Researcher: The target is ATPase inhibitor subunit zeta, from the Rhizobium/Agrobacterium group.

Target sequence: MVTLRDRANALETQFAYEQSFLFCAQSRRNRLLGLWVADQLGETDPQSFADALCDWSIAHFSDEELITKVSQEFDRAERPLDLDGLTNRMHTLLGDVMRDMRLA

Starting nanobody sequence: EVQLQESGGGLVQAGGSLRLSCAASGSISSFWLTGWYRQAPGKQREVVAVIISSGATNYVDSVKGRFTISRDNAKNTVYLQMNSLKPEDTAVYYCNVAKSEPRPKFEWGKGTLVTVSS

The predicted pose of the binder on its target:
């Protein structure tokens, strides 16, 4: 028998699950973005670059911070960055990641 | 599948310290994400701190500088060191773990109560 207390507990756990799910999705998105950035900048070890960007983003978890960090990487490489294109890529990647995580 | 057991909660005066432990029934080395969450009476369960397998961490602003999350894969345990405790830290604290692939599956503990008196 599912009690009212059991249902309340399930709803509270589900909310925290959704927050954790979003954290994982954003982190995976950030790693995928790192692979793209590594490709654009000609990095010889794109996996290590993406891992480092993802790790950095754990402590700097806003999209604004990530955009700033990516802009700094492009500036250091003396390559132009399309900020609107970057923003669109970040949104598309997050949507793709969330869809894939839900279907898996 | 892993089962999690939190411990270390209790009653403490404001300004005090507690160390929470989350013991896993099996290896946590394959879990990319581990974290501590808390739920105060009448509130939603919220993230407090997370640590990923590389050691990178994130904290909610209200605990930065006061709380430290760590993990010990050899002991299959996640810790939360809580210093300078405040009455608003009063909550049931839960740990969780999640694998990164192919899809995160989250395992939760049963919680440990922390009460901070003024």
């Amino acid at each position: 028998m599912v009690t009212l207390r059991d249902r309340a507990n399930a709803l509270e756990t589900q909310f925290a699950y959704e927050q954790s799910f979003l954290f994982c999705a954003q982190s995976r998105r950030n790693r995928l973005l790192g692979l793209w950035v590594a490709d654009q900048l000609g990095e010889t070890d794109p996996q290590s670059f993406a891992d480092a960007l993802c790790d950095w983003s754990i402590a700097h978890f806003s999209d604004e911070e990530l955009i700033t960090k990516v802009s700094q990487e492009f500036d250091r490489a003396e390559r132009p960055l399309d900020l609107d294109g970057l923003t669109n890529r970040m949104h598309t990647l997050l949507g793709d990641v969330m869809r894939d995580m839900r279907l898996a | 599948e892993v089962q999690l057991q939190e411990s270390g909660g209790g009653l403490v005066q404001a300004g005090g310290s507690l160390r929470l432990s989350c013991a896993a029934s099996g290896s946590i080395s394959s879990f990319w994400l581990t974290g501590w969450y808390r739920q105060a009476p009448g509130k939603q369960r919220e993230v407090v701190a997370v640590i990923i397998s590389s050691g990178a961490t994130n904290y909610v602003d209200s605990v930065k500088g006061r709380f430290t999350i760590s993990r010990d894969n050899a002991k299959n345990t996640v810790y939360l060191q809580m210093n300078s405790l405040k009455p608003e830290d009063t909550a049931v604290y839960y740990c969780n773990v999640a694998k990164s692939e192919p899809r995160p599956k989250f395992e939760w503990g049963k919680g440990t109560l922390v009460t901070v008196s003024s």

Modeller: All the structures and binding effects discussed here are predicted rather than measured.

Researcher: Numbering the nanobody sequentially, what does W32Y in CDR1 do?

Modeller: It is predicted to weaken binding sharply. The binder's W32 rests against target F23, C24, S27 and I58, whereas tyrosine yields no reliable pose. Its smaller ring may cover that largely nonpolar patch less well.

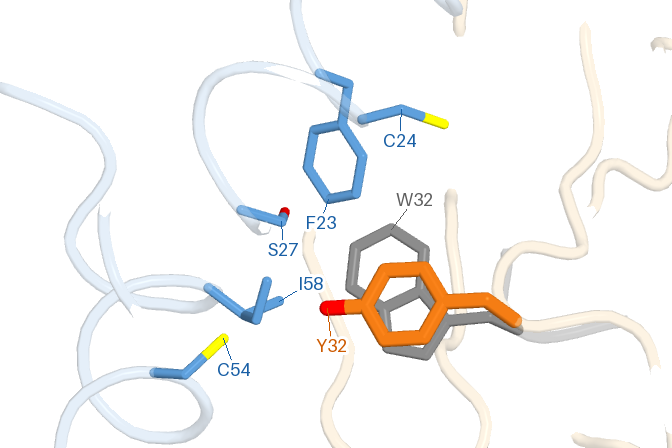
W32Y near target F23, C24, S27 and I58, with the old side chain gray, the new one orange and target residues blue. Each close-up shows one of several predicted models, with close polar atoms joined by dashes; only those that persist from model to model count as bonds in the text.

Researcher: And N58H in CDR2?

Modeller: Predicted binding is about the same, so the starting design remains the current lead. Histidine keeps asparagine's packing and backbone hydrogen bond with target I58 and adds target F23 and F61. But binder W32 loses F23 and I58, which may cancel the gain.

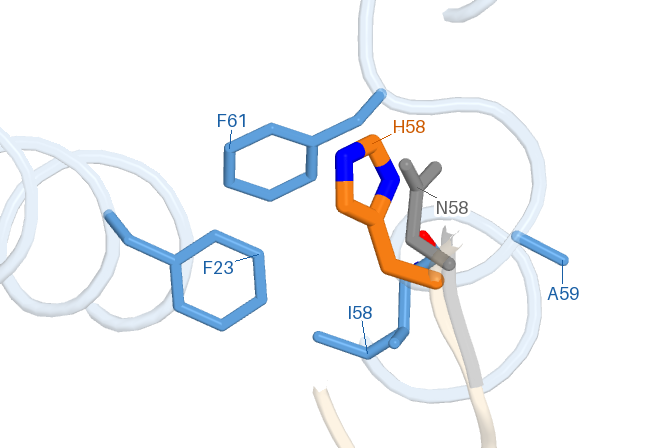
N58H with target F23, I58, A59 and F61.

Researcher: What about W32T?

Modeller: This candidate is a far poorer predicted binder, with no dependable pose. Like tyrosine, threonine probably cannot replace tryptophan's broad face.

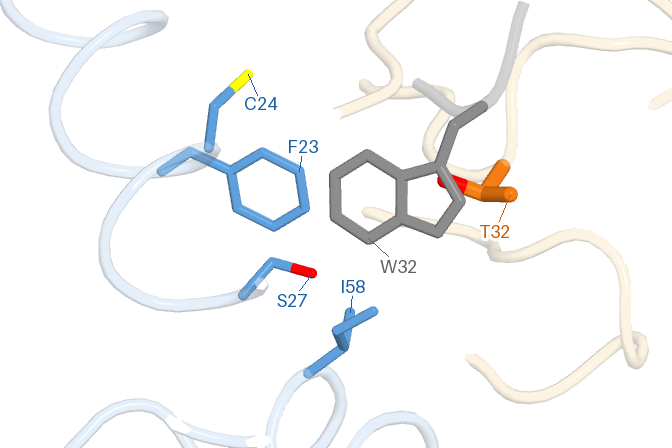
W32T with target F23, C24, S27 and I58.

Researcher: How does S100E in CDR3 fare?

Modeller: It is predicted to strengthen binding and becomes the current lead. Serine's backbone hydrogen-bonds to target R28, while glutamate forms a salt bridge with target R31. Pairing opposite charges plausibly outweighs the packing lost between binder W32 and target I58, and binder R103 and target M101.

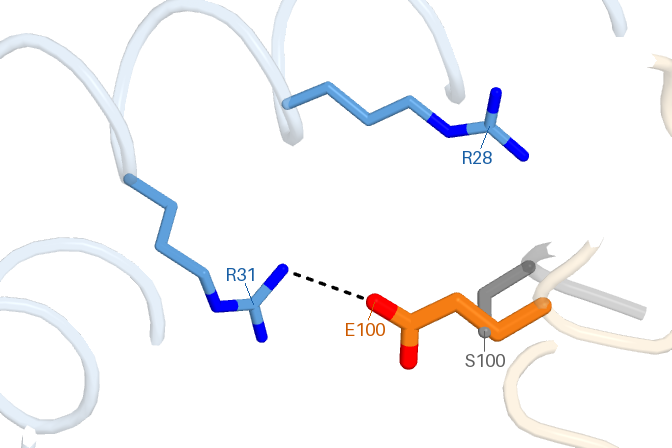
S100E with target R28 and R31.

Researcher: What does F106Y, also in CDR3, do?

Modeller: It makes a much poorer predicted binder. Phenylalanine nestles among target Y17, S20, F21 and C24, but tyrosine has no trustworthy pose. There may be no room or partner for its hydroxyl.

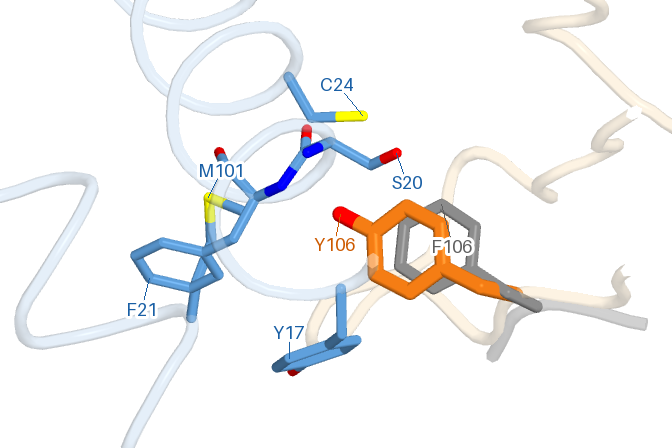
F106Y with target Y17, S20, F21, C24 and M101.

Researcher: And T57F in CDR2?

Modeller: Predicted binding weakens greatly. Both side chains only graze target I58 and A59. Binder W32 regains I58 and binder V47 loses a backbone hydrogen bond to target Q19, but that hardly explains so large a drop.

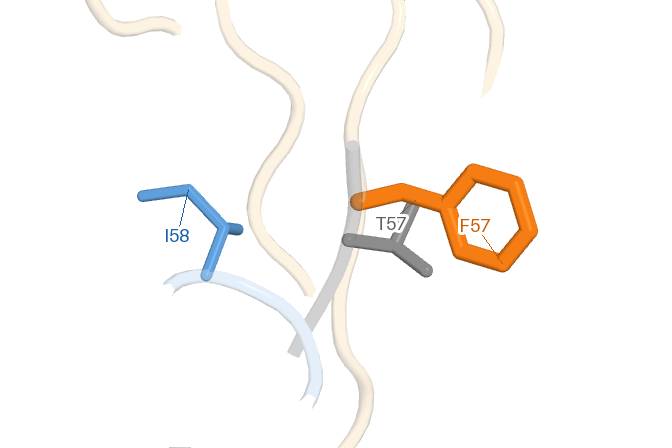
T57F with target I58.

Researcher: What happens with V50W in CDR2?

Modeller: This is a better predicted binder, and it takes over as the current lead, retaining S100E. Valine reaches only target F23, while tryptophan spans Q19, S20 and F23, probably covering more of the helix. Binder W32 recovers target I58, and framework R45 gains target T13 and a backbone hydrogen bond with target E12, although CDR3 gives up some contacts.

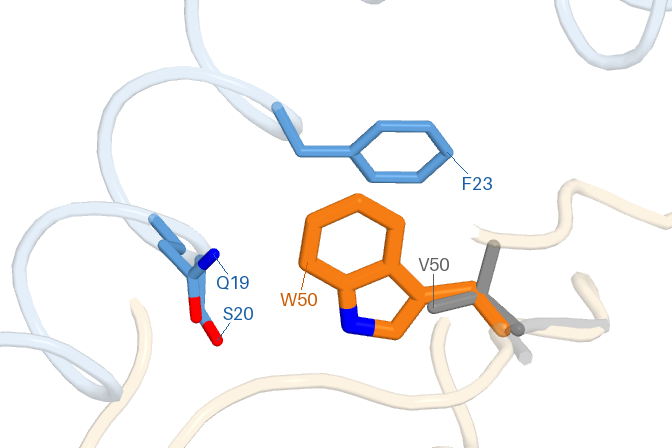
V50W with target Q19, S20 and F23.

Researcher: What about W50T?

Modeller: The mutation is predicted to weaken binding severely, and no reliable pose emerges. Threonine presumably cannot span target Q19, S20 and F23. Valine is similar in size yet does give a pose, so polarity may matter too.

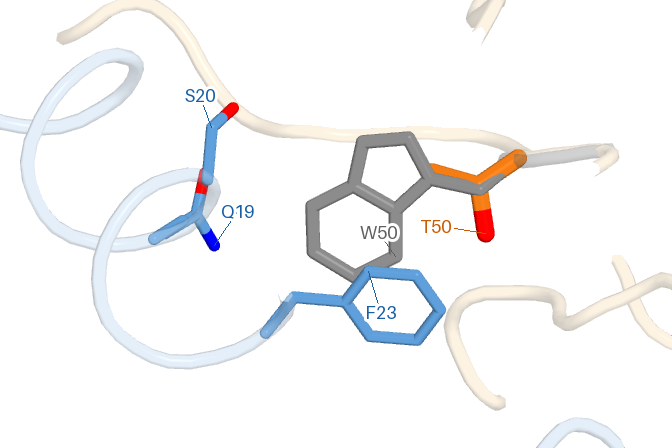
W50T laid onto the current lead's pose, with target Q19, S20 and F23.

Researcher: And P104V in CDR3?

Modeller: It is a poorer predicted binder. Proline lies against target S20, F21 and C24, while valine touches Y17 and C24. Binder E100 also loses its salt bridge and binder R103 loses target F21, suggesting that proline's rigidity holds the loop in position.

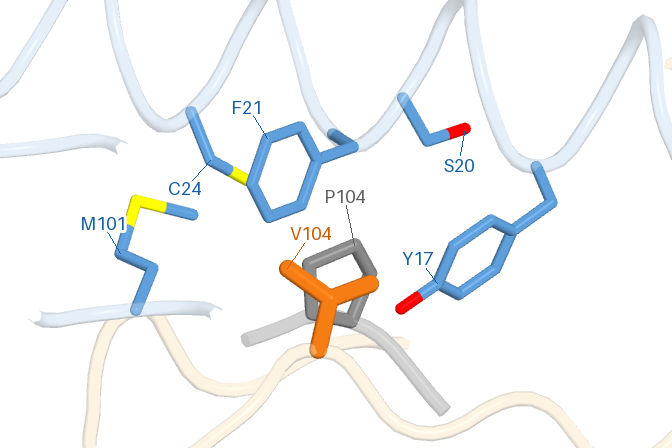
P104V with target Y17, S20, F21, C24 and M101.

Researcher: How about S54P in CDR2?

Modeller: Binding is predicted to be much weaker, and the pose is uncertain. Serine hydrogen-bonds to target D55. Proline has neither a hydroxyl nor a backbone NH to donate, and it may also distort the loop.

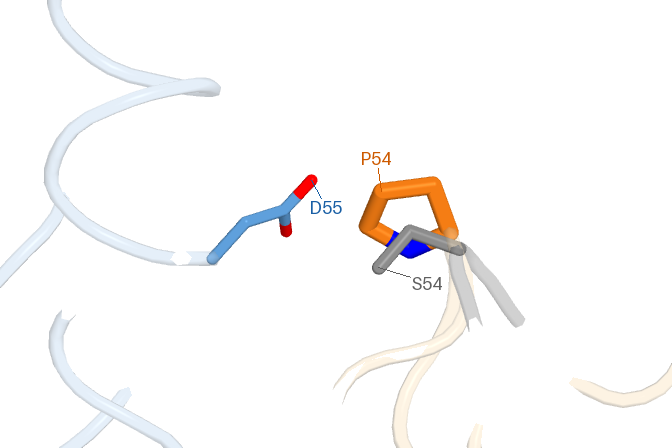
S54P laid onto the current lead's pose, with target D55.

Researcher: What does W50Y do?

Modeller: This candidate is a far poorer predicted binder. Tyrosine keeps target F23 but loses Q19 and S20. Binder E101 also loses its salt bridge with target R28, and binder W32 loses target I58. An aromatic ring alone seems insufficient without tryptophan's breadth.

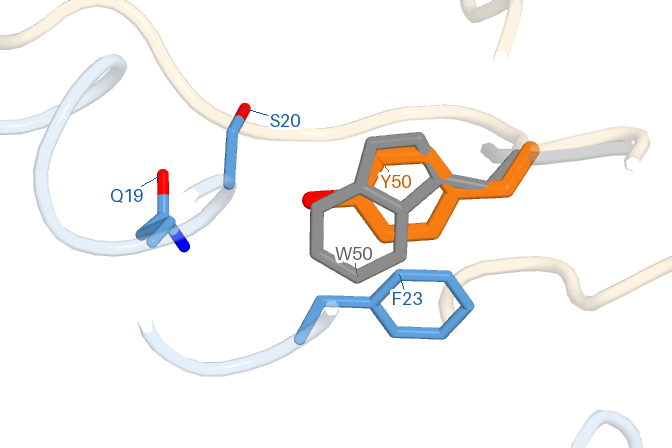
W50Y with target Q19, S20 and F23.

Researcher: And T57Y?

Modeller: It is predicted to weaken binding greatly. Like threonine, tyrosine only brushes target I58 and A59. Contacts shift elsewhere, with binder N58 losing target F23 and CDR3 rearranging, but none clearly accounts for the result.

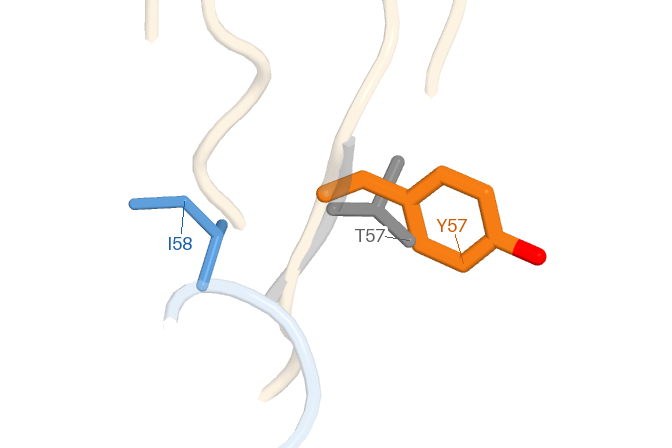
T57Y with target I58.

Researcher: What happens with E100F?

Modeller: It gives a poorer predicted binder. The salt bridge to target R31 disappears, and phenylalanine settles against target Y17, S20, F21, C24 and M101. Binder W32 loses target I58, and binder R45 loses its links to target E12 and T13. The new packing apparently cannot repay those losses.

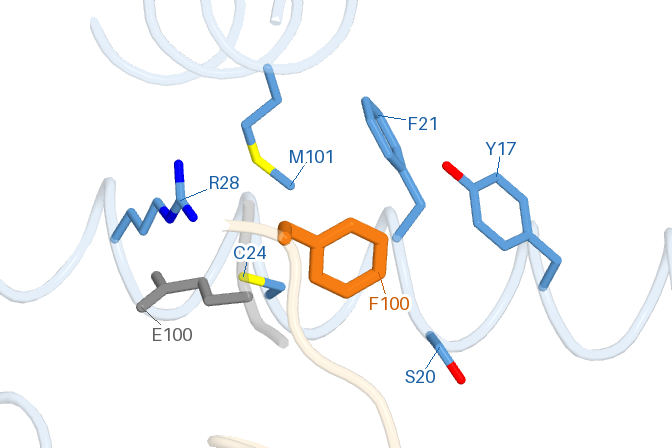
E100F with the old binder laid onto the new pose, beside target Y17, S20, F21, C24, R28 and M101.

Researcher: How does L33H in CDR1 fare?

Modeller: Predicted binding weakens sharply, with no credible pose. Leucine sits against target F23, and a polar ring probably suits that hydrophobic spot badly.

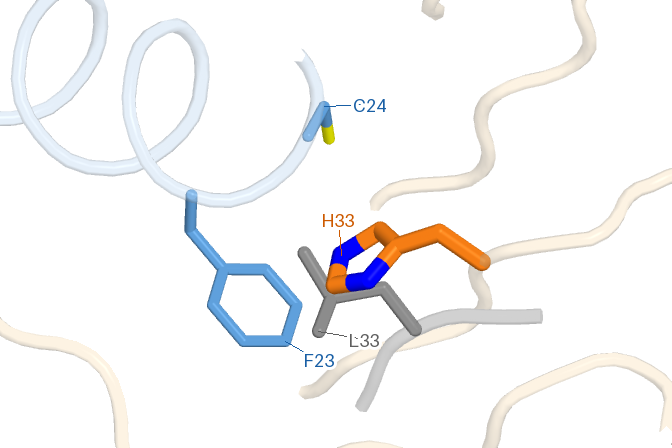
L33H with target F23 and C24.

Researcher: And F106V?

Modeller: It is a much poorer predicted binder and lacks a dependable pose. In the current lead, F106 packs only against target S20, so its contacts explain little. Together with the tyrosine result, this suggests that phenylalanine's particular shape matters, perhaps in supporting CDR3.

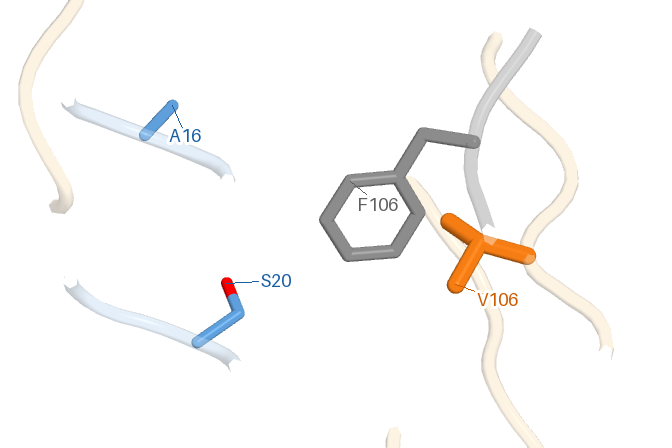
F106V laid onto the current lead's pose, with target A16 and S20.

Researcher: What about L33Y?

Modeller: The mutation is predicted to weaken binding greatly. Tyrosine still meets target F23, but despite gains elsewhere, binder W50 loses target Q19 and S20 and binder W32 loses target I58. As with histidine, a ring with polar character may fit poorly, here unsettling both tryptophans.

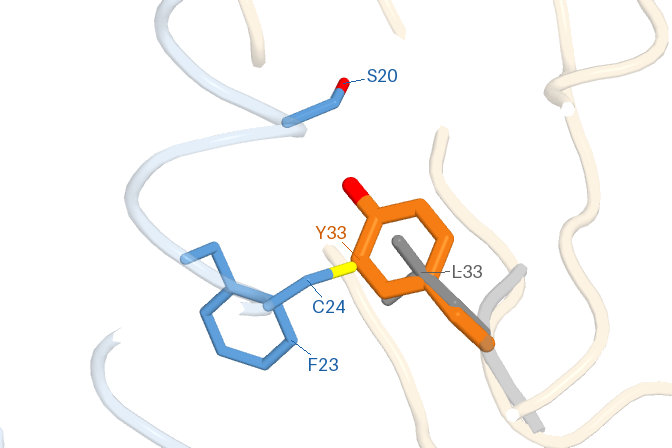
L33Y with target S20, F23 and C24.

Researcher: What does I52L in CDR2 do?

Modeller: It makes a far poorer predicted binder. Isoleucine packs against target I58, while leucine gives no reliable pose. They are the same size, so the position of the branch may matter for packing or loop shape.

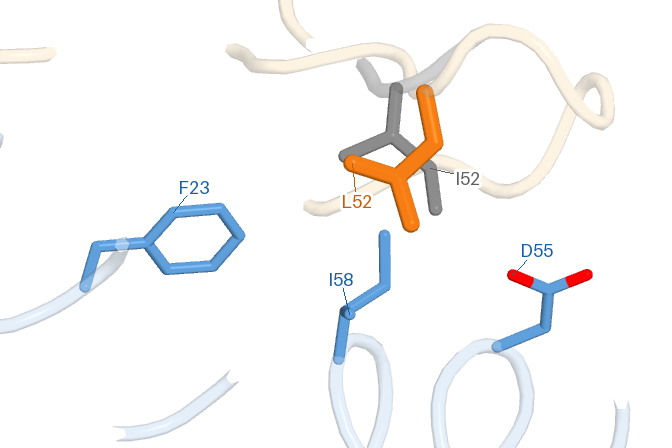
I52L with target F23, D55 and I58.

Researcher: And T57D?

Modeller: Binding is predicted to weaken sharply. Aspartate also scarcely meets target I58 and A59. Binder A56 gains target D55 and binder P104 loses target S20, which explains little. Since aromatic and acidic replacements fare alike, threonine may support the shape of CDR2.

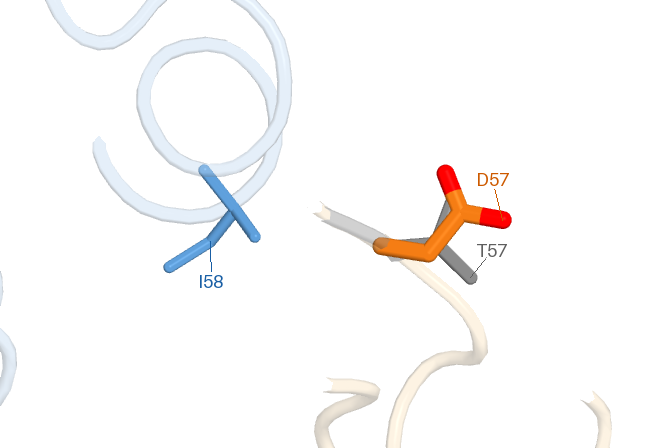
T57D with target I58.

Researcher: Which design is best overall?

Modeller: The one carrying V50W and S100E. It is a far better predicted binder than the start, and its modelled interface is confident.

Final sequence: EVQLQESGGGLVQAGGSLRLSCAASGSISSFWLTGWYRQAPGKQREVVAWIISSGATNYVDSVKGRFTISRDNAKNTVYLQMNSLKPEDTAVYYCNVAKEEPRPKFEWGKGTLVTVSS

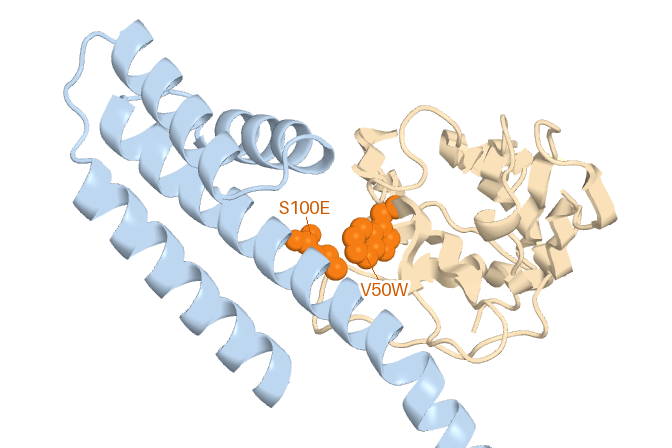
The final complex, with the target pale blue, the binder pale orange and the side chains that differ from the start as orange spheres.

Researcher: So what does this target want from a binder?

Modeller: The predictions favor close-fitting, mostly hydrophobic cover around target F23 and I58. That means tryptophans at binder positions 32 and 50, leucine at 33 and isoleucine at 52. In CDR3, they favor P104 and F106 against the helix around target S20.

Around that core, they favor complementary polar groups: binder E100 paired with target R31, binder E101 with target R28, and binder S54 hydrogen-bonded to target D55. Binder position 58 accepts asparagine or histidine. Framework residues, including Y37, Q39, R45 and V47, also contact the target between E12 and S20, though no candidate tests them.

The predictions argue against shrinking either tryptophan, placing polar rings at binder position 33, putting proline at 54, or trading the salt bridge at 100 for aromatic packing. Even conservative swaps at 52 and 106 are predicted to be costly, and binder T57 seems best kept despite its slight contact with the target.